Designing a minibinder against a bacterial GTP-binding protein

An aspartate sits in the middle of this site, on a helix where exposed leucines and a tyrosine lie among charged side chains. The target is a GTP-binding protein from Pseudomonadota, possibly just one domain of it, and the binder is a helical protein of 83 residues. All structures and outcomes here are a model's predictions, plausible but untested by experiment.

Target: MYIQPHDVEHEFPEYRQTLAEMRSQDSHLAKLVAEYEQLNAEIVDIEENDKPFQDFEFEEMKKRRLLLKDEIYLILRGAEH

Starting binder: SRLRRLVERARRLIRELLPFVASPPSYAAAARAYWRERARRGGPEETLEEGYRLLERFAASSDEEELAYRLYAFREYVEVVLQ

Folding the sequences together gives this model.
């Protein structure tokens, strides 16, 4: 019903099956996805609850989330040839 | 050379996307750090290919901030870091 902004399974709809398979089979990808999910939950919590946060540190969190998203995409794309 | 062709392709994509994107604050230092991390893998040719593919895949992203950051970071890499 509610889909968290930047939810990993909805960021890569074309790779849903591959993502599910690789999360269980590839420990490197699984670690990246877990880090992405934890970081995104923190970012979404800050934004949805209007929590005060230092602008520089919050911007760095969002850049890290972007790095992780891009790395996950390139791994998934590479797995599909 | 392959590098020159990749740079020209990247410049065309940047020109196509740039008018639709607001300038993010404070992008230059972060842009160099972002692409330095990505470039660790395979050097400038692979970095340009990856950047091109990322911009194409996420050009219709609903997060305007992410698109702006990616695009300006990629432009900084192409126009300043590679020179």
């Amino acid at each position: 019903m509610y889909i968290q902004p930047h939810d990993v399974e909805h960021e890569f709809p074309e790779y849903r099956q591959t993502l599910a398979e690789m999360r269980s089979q590839d420990s490197h990808l699984a670690k990246l996805v877990a880090e992405y999910e934890q970081l995104n939950a923190e970012i979404v919590d800050i934004e949805e609850n209007d929590k005060p946060f230092q602008d520089f540190e919050f911007e760095e969190m969002k850049k890290r989330r972007l790095l992780l998203k891009d790395e996950i995409y390139l791994i998934l794309r590479g797995a599909e040839h | 050379s392959r590098l020159r062709r990749l740079v020209e392709r990247a410049r065309r994509l940047i020109r196509e996307l740039l008018p639709f994107v607001a300038s993010p604050p404070s992008y230059a230092a972060a842009a160099r750090a972002y692409w330095r991390e990505r470039a660790r893998r395979g050097g400038p040719e692979e970095t340009l290919e990856e950047g091109y593919r990322l911009l194409e895949r996420f050009a219709a992203s609903s997060d305007e901030e992410e698109l702006a950051y990616r695009l300006y970071a990629f432009r900084e890499y192409v126009e300043v870091v590679l020179q």

The aspartate is the target's D70, approached by the binder's Y34 from helix 2, L54 from helix 3 and R70 from helix 4. Every edit is in the binder, and each variant is built on the best design so far.

The Y34W+E66Y variant has a far lower predicted affinity than the starting design. W34 gives up the tyrosine's hydrogen bond to target D70 for one to E71. Y66 lies against target K62 and L66 but cannot make the glutamate's salt bridges to R65 and K69. Losing those may be costly, though the binder's R38 also lets go of target E71, and its F58 of F12.

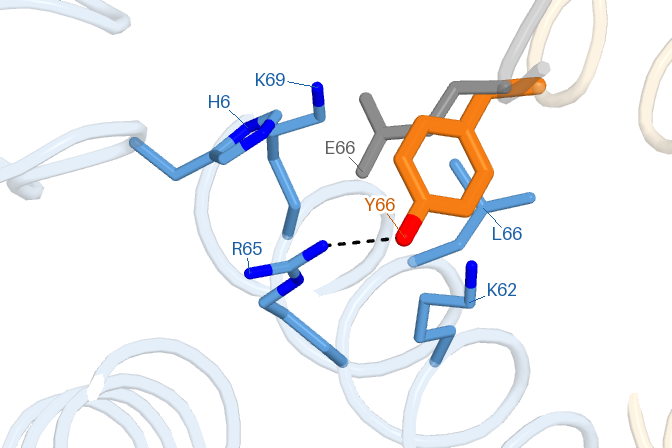
E66Y near target K62, R65, L66 and K69, with the old side chain gray, the new one orange and the target's residues blue. Each close-up shows one of several predicted models, with close polar atoms joined by dashes; the discussion ignores those that don't recur across predictions.

P25A+Y34E+R38E is a large predicted step back, and the model finds no reliable placement for it. Binder Y34 had hydrogen-bonded to target D70 and R38 had paired with E71, so the new glutamates probably face repulsion. The binder's P25 had only grazed target E59.

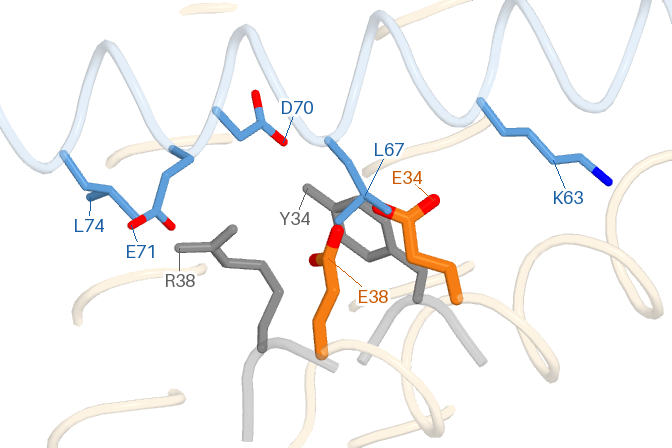
Y34E and R38E overlaid on the earlier pose, near target L67, D70 and E71.

Between L54I+E66Y and the starting design, the prediction strongly favors the start. The variant's position is uncertain. Isoleucine keeps a hydrophobe where binder L54 met target D70, Y73 and L74, while tyrosine again removes the charge facing R65 and K69.

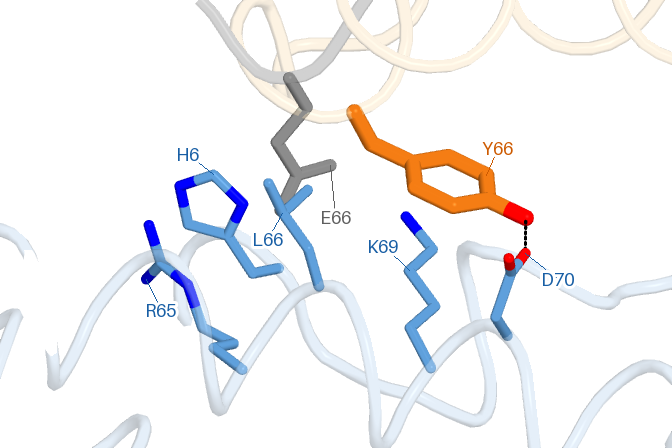
E66Y beside target R65, L66 and K69.

With L54A+E65Q+E66I, modelled affinity falls sharply and no convincing complex forms. Alanine probably leaves a gap over target Y73 and L74, and the other edits neutralize the glutamates that paired with target K62, R65 and K69.

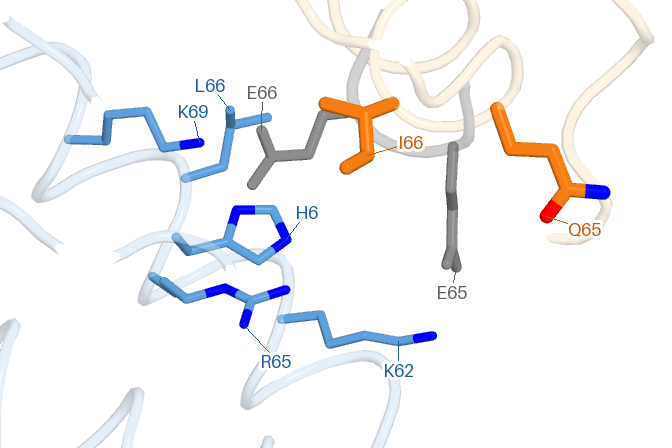
E66I and E65Q overlaid on the earlier pose, near target K62, R65 and K69.

Y34W+R53A+L54I is a predicted improvement and becomes the best design so far. W34 spreads over target L67, D70 and E71, without the old hydrogen bond. A53 still touches target R77 but no longer brings a positive charge up to it, and I54 keeps the leucine's partners. The binder's R38 moves from target E71 to L74, and its E66 loses the bridge to R65. Broader packing and less repulsion could both contribute. Since Y34W and L54I each failed alongside E66Y, that edit now looks the likelier culprit.

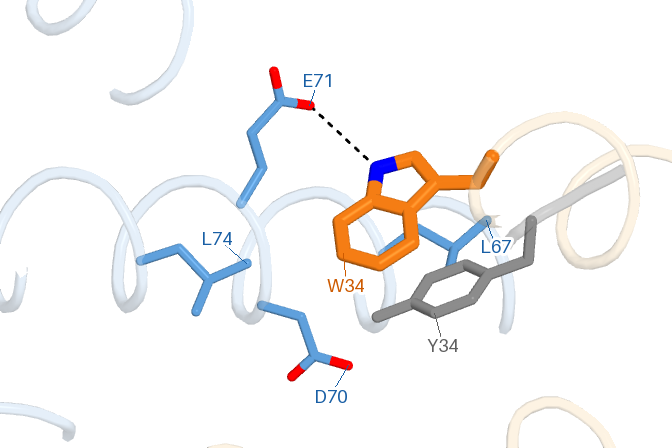
Y34W against target L67, D70, E71 and L74, with the old binder overlaid on the new pose.

Set I54V+F58A against this new design, and the variant is by far the poorer predicted binder, with no settled position. Binder F58 had nestled among target F12, K69 and Y73, with I54 also on Y73. Shrinking both presumably hollows out the hydrophobic contact.

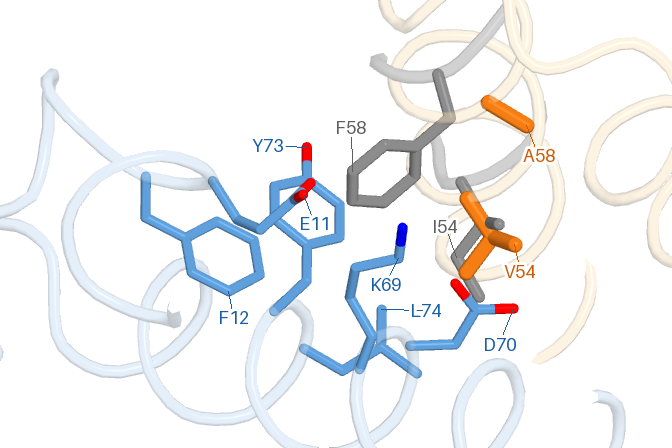
F58A and I54V overlaid on the earlier pose, near target F12, K69, Y73 and L74.

R38I+E66R also has much lower computed affinity, and cannot be placed with confidence. Isoleucine may not reach target L74 as R38 did, and arginine puts a positive charge where E66 had paired with target K69.

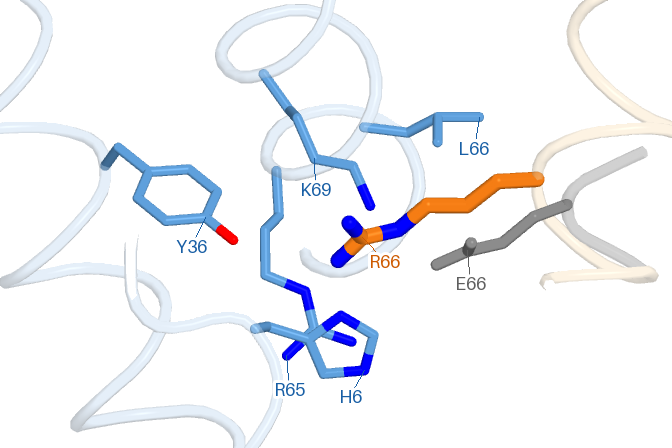
E66R overlaid on the earlier pose, near target R65, L66 and K69.

A31R+Y77F marks a predicted gain, and both edits are carried forward. Where alanine only brushed target L67, R31 lays its aliphatic stem along the leucine and forms a salt bridge with D70. Binder position 77 has no consistent target contact before or after, so the arginine is the likelier cause, though it is not tested alone. The gain comes even though binder E66 loses its bridge to target K69, so that pair seems dispensable here.

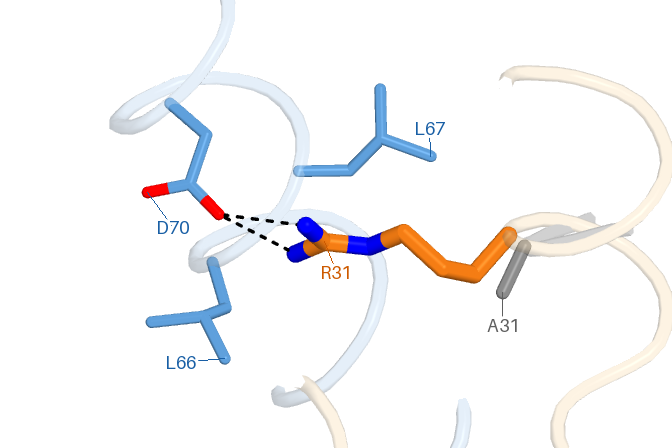
A31R beside target L66, L67 and D70.

Of W34N+Y69Q and the best design so far, the latter is expected to bind better. The tryptophan had covered target L67, D70, E71 and L74, whereas N34 makes no lasting contact. Q69 keeps target L66 but loses K63. Salt bridges return from binder R38 to target E71 and from E66 to K69, but apparently do not replace the aromatic packing.

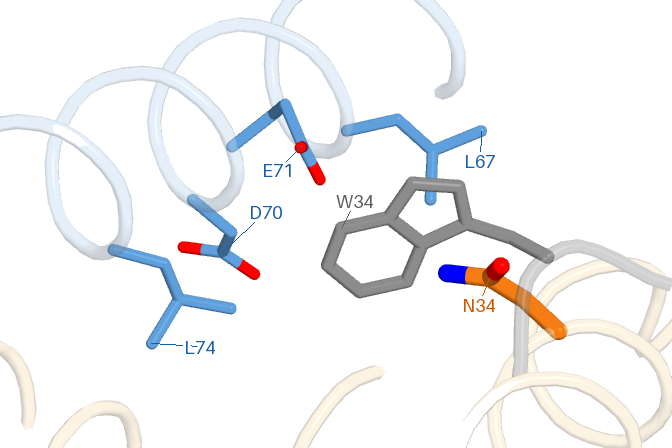
W34N near target L67, D70, E71 and L74.

For Y69F+R70A, predicted affinity drops steeply, and the binding geometry is unresolved. Phenylalanine keeps the ring that lay on target K63 and L66, but alanine removes an arginine that touched L66 and paired with D70. That looks the more serious loss, even though R70 sat near the like charge of target K69.

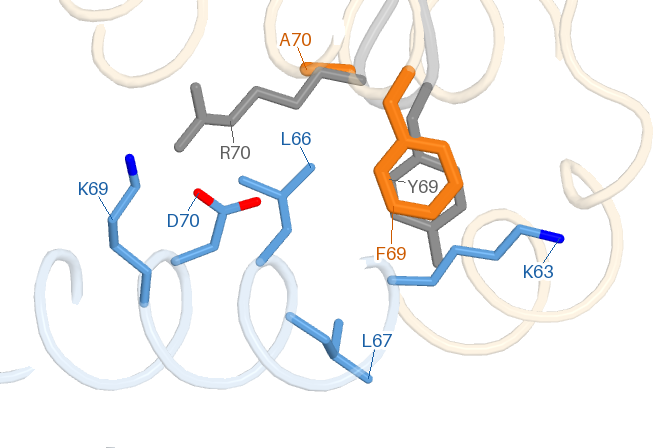
Y69F and R70A near target K63, L66, K69 and D70.

Y27Q+I54Y is a major setback in the model, with no dependable complex. Binder Y27 had hydrogen-bonded to target K63 through its backbone, which glutamine could also do. The tyrosine is the more suspect edit, as it may be too bulky for the space I54 filled against target D70, Y73 and L74.

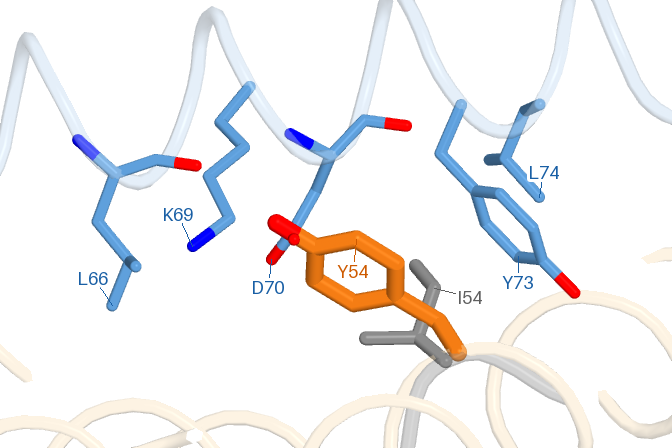
I54Y overlaid on the earlier pose, near target D70, Y73 and L74.

Comparing I54V+E65R+E66G with the best design so far, the variant is predicted to bind far more weakly, in no clear orientation. Valine trims the central hydrophobe, R65 turns a salt bridge with target K62 into likely repulsion, and glycine gives up contact with target L66 and may loosen helix 4.

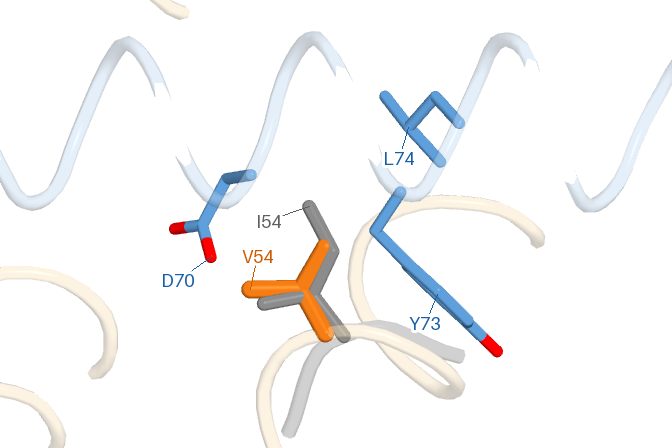
I54V overlaid on the earlier pose, near target D70, Y73 and L74.

The computed affinity of R31E+F58L+E66K is much lower, and its placement is unreliable. E31 offers target D70 a like charge, leucine takes the ring away from target F12 and Y73, and K66 adds positive charge near target R65 and K69. Any of these could be responsible.

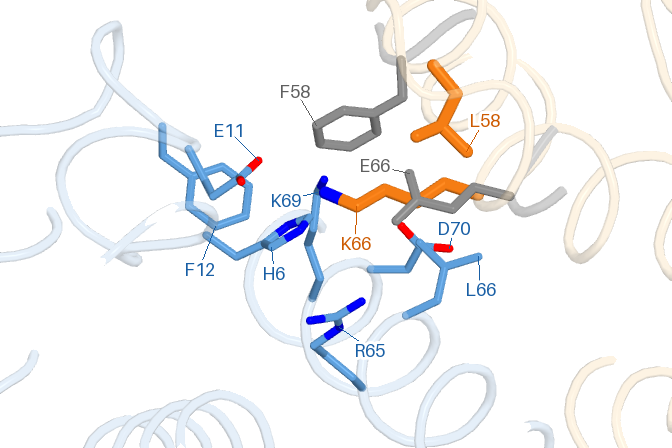
F58L and E66K overlaid on the earlier pose, near target F12, R65, L66 and K69.

R31E+R57P+R70K is a large predicted regression, again without a trustworthy fit. Binder R57 had hydrogen-bonded to the backbone of target E11, paired with E14 and rested on Y73. Proline cannot reach like that and probably distorts helix 3, while the other edits alter both arginines that served target D70.

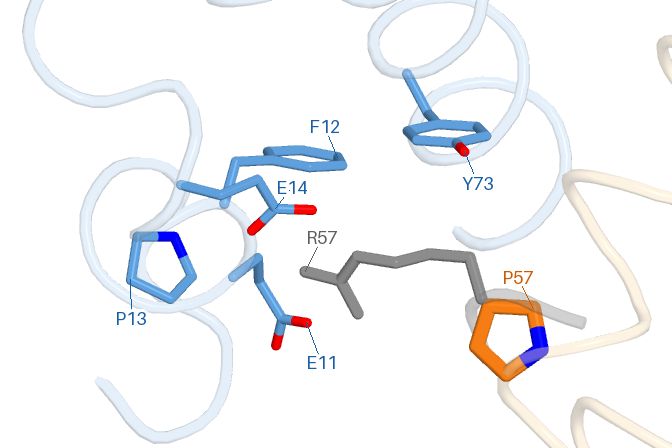
R57P overlaid on the earlier pose, near target E11, E14 and Y73.

Weighing Y27D+A53T+Y69E against the best design so far, the model heavily disfavors the variant and cannot seat it firmly. Glutamate removes the ring from target K63 and L66, and threonine, a poorer helix former, replaces the alanine at target R77. Both new acids lie near target K63, but any attraction seems insufficient.

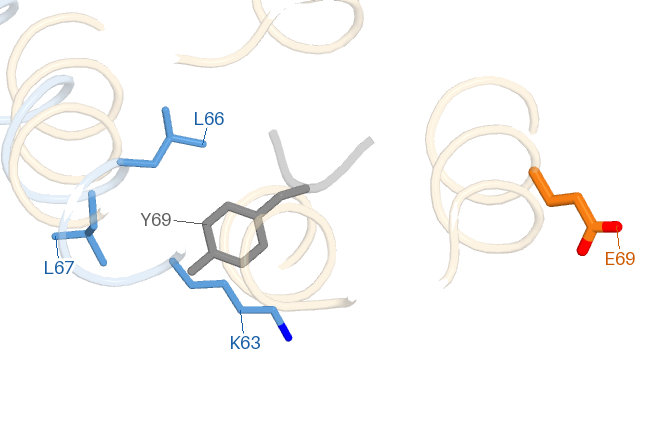
Y69E overlaid on the earlier pose, near target K63, L66 and L67.

E50V+Y69F+R70H has far lower predicted affinity, and the binder shifts on the target. V50 scarcely reaches target L74, which the glutamate had lain against, while F69 keeps K63 and L66 and adds L67. H70 hydrogen-bonds to target D70 in place of the salt bridge, and the binder's R31 and I54 lose their hold on that aspartate. New links at the edges, from binder S26 to target E60 and from E49 to R77, do not appear to compensate for the weakened center.

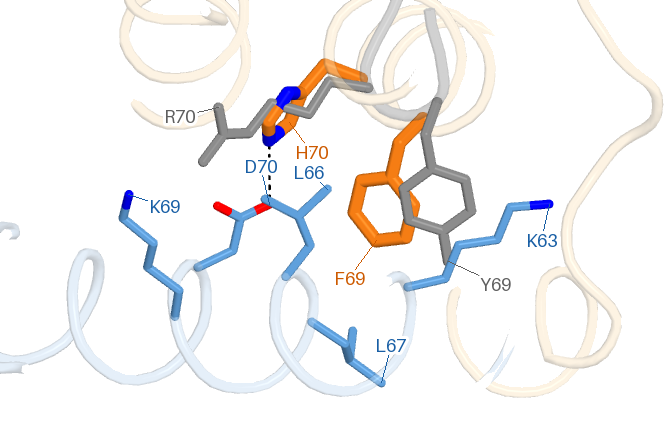
Y69F and R70H near target K63, L66, L67 and D70.

The best design overall carries A31R+Y34W+R53A+L54I+Y77F. It is predicted to bind far better than the start, with a confidently modelled interface.

Final binder: SRLRRLVERARRLIRELLPFVASPPSYAAARRAWWRERARRGGPEETLEEGYAILERFAASSDEEELAYRLYAFREFVEVVLQ

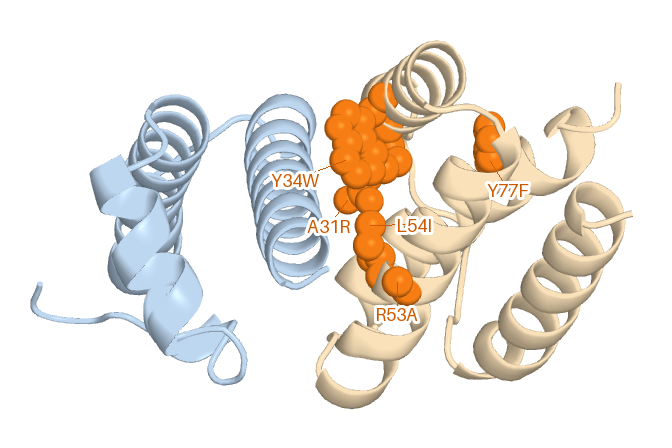
The whole final complex, with the target pale blue, the binder pale orange and the side chains that differ from the start as orange spheres.

Because edits always came in groups, the preferences of single positions remain inferences. The predictions favor arginines at binder positions 31 and 70 to pair with target D70, surrounded by close packing: tryptophan at 34 over target L67 and L74, a medium-sized aliphatic residue at 54 against Y73 and L74, phenylalanine at 58 beside F12, and an aromatic ring at 69 over K63 and L66. At the rim, they favor arginine at 57 for target E11 and E14, a small neutral residue at 53 beside R77, and glutamates at 65 and 66 facing the basic patch of K62, R65 and K69. They disfavor acids near target D70 and E71, positive charge toward that basic patch, proline or glycine in the contacting helices, and cavities or excess bulk over Y73.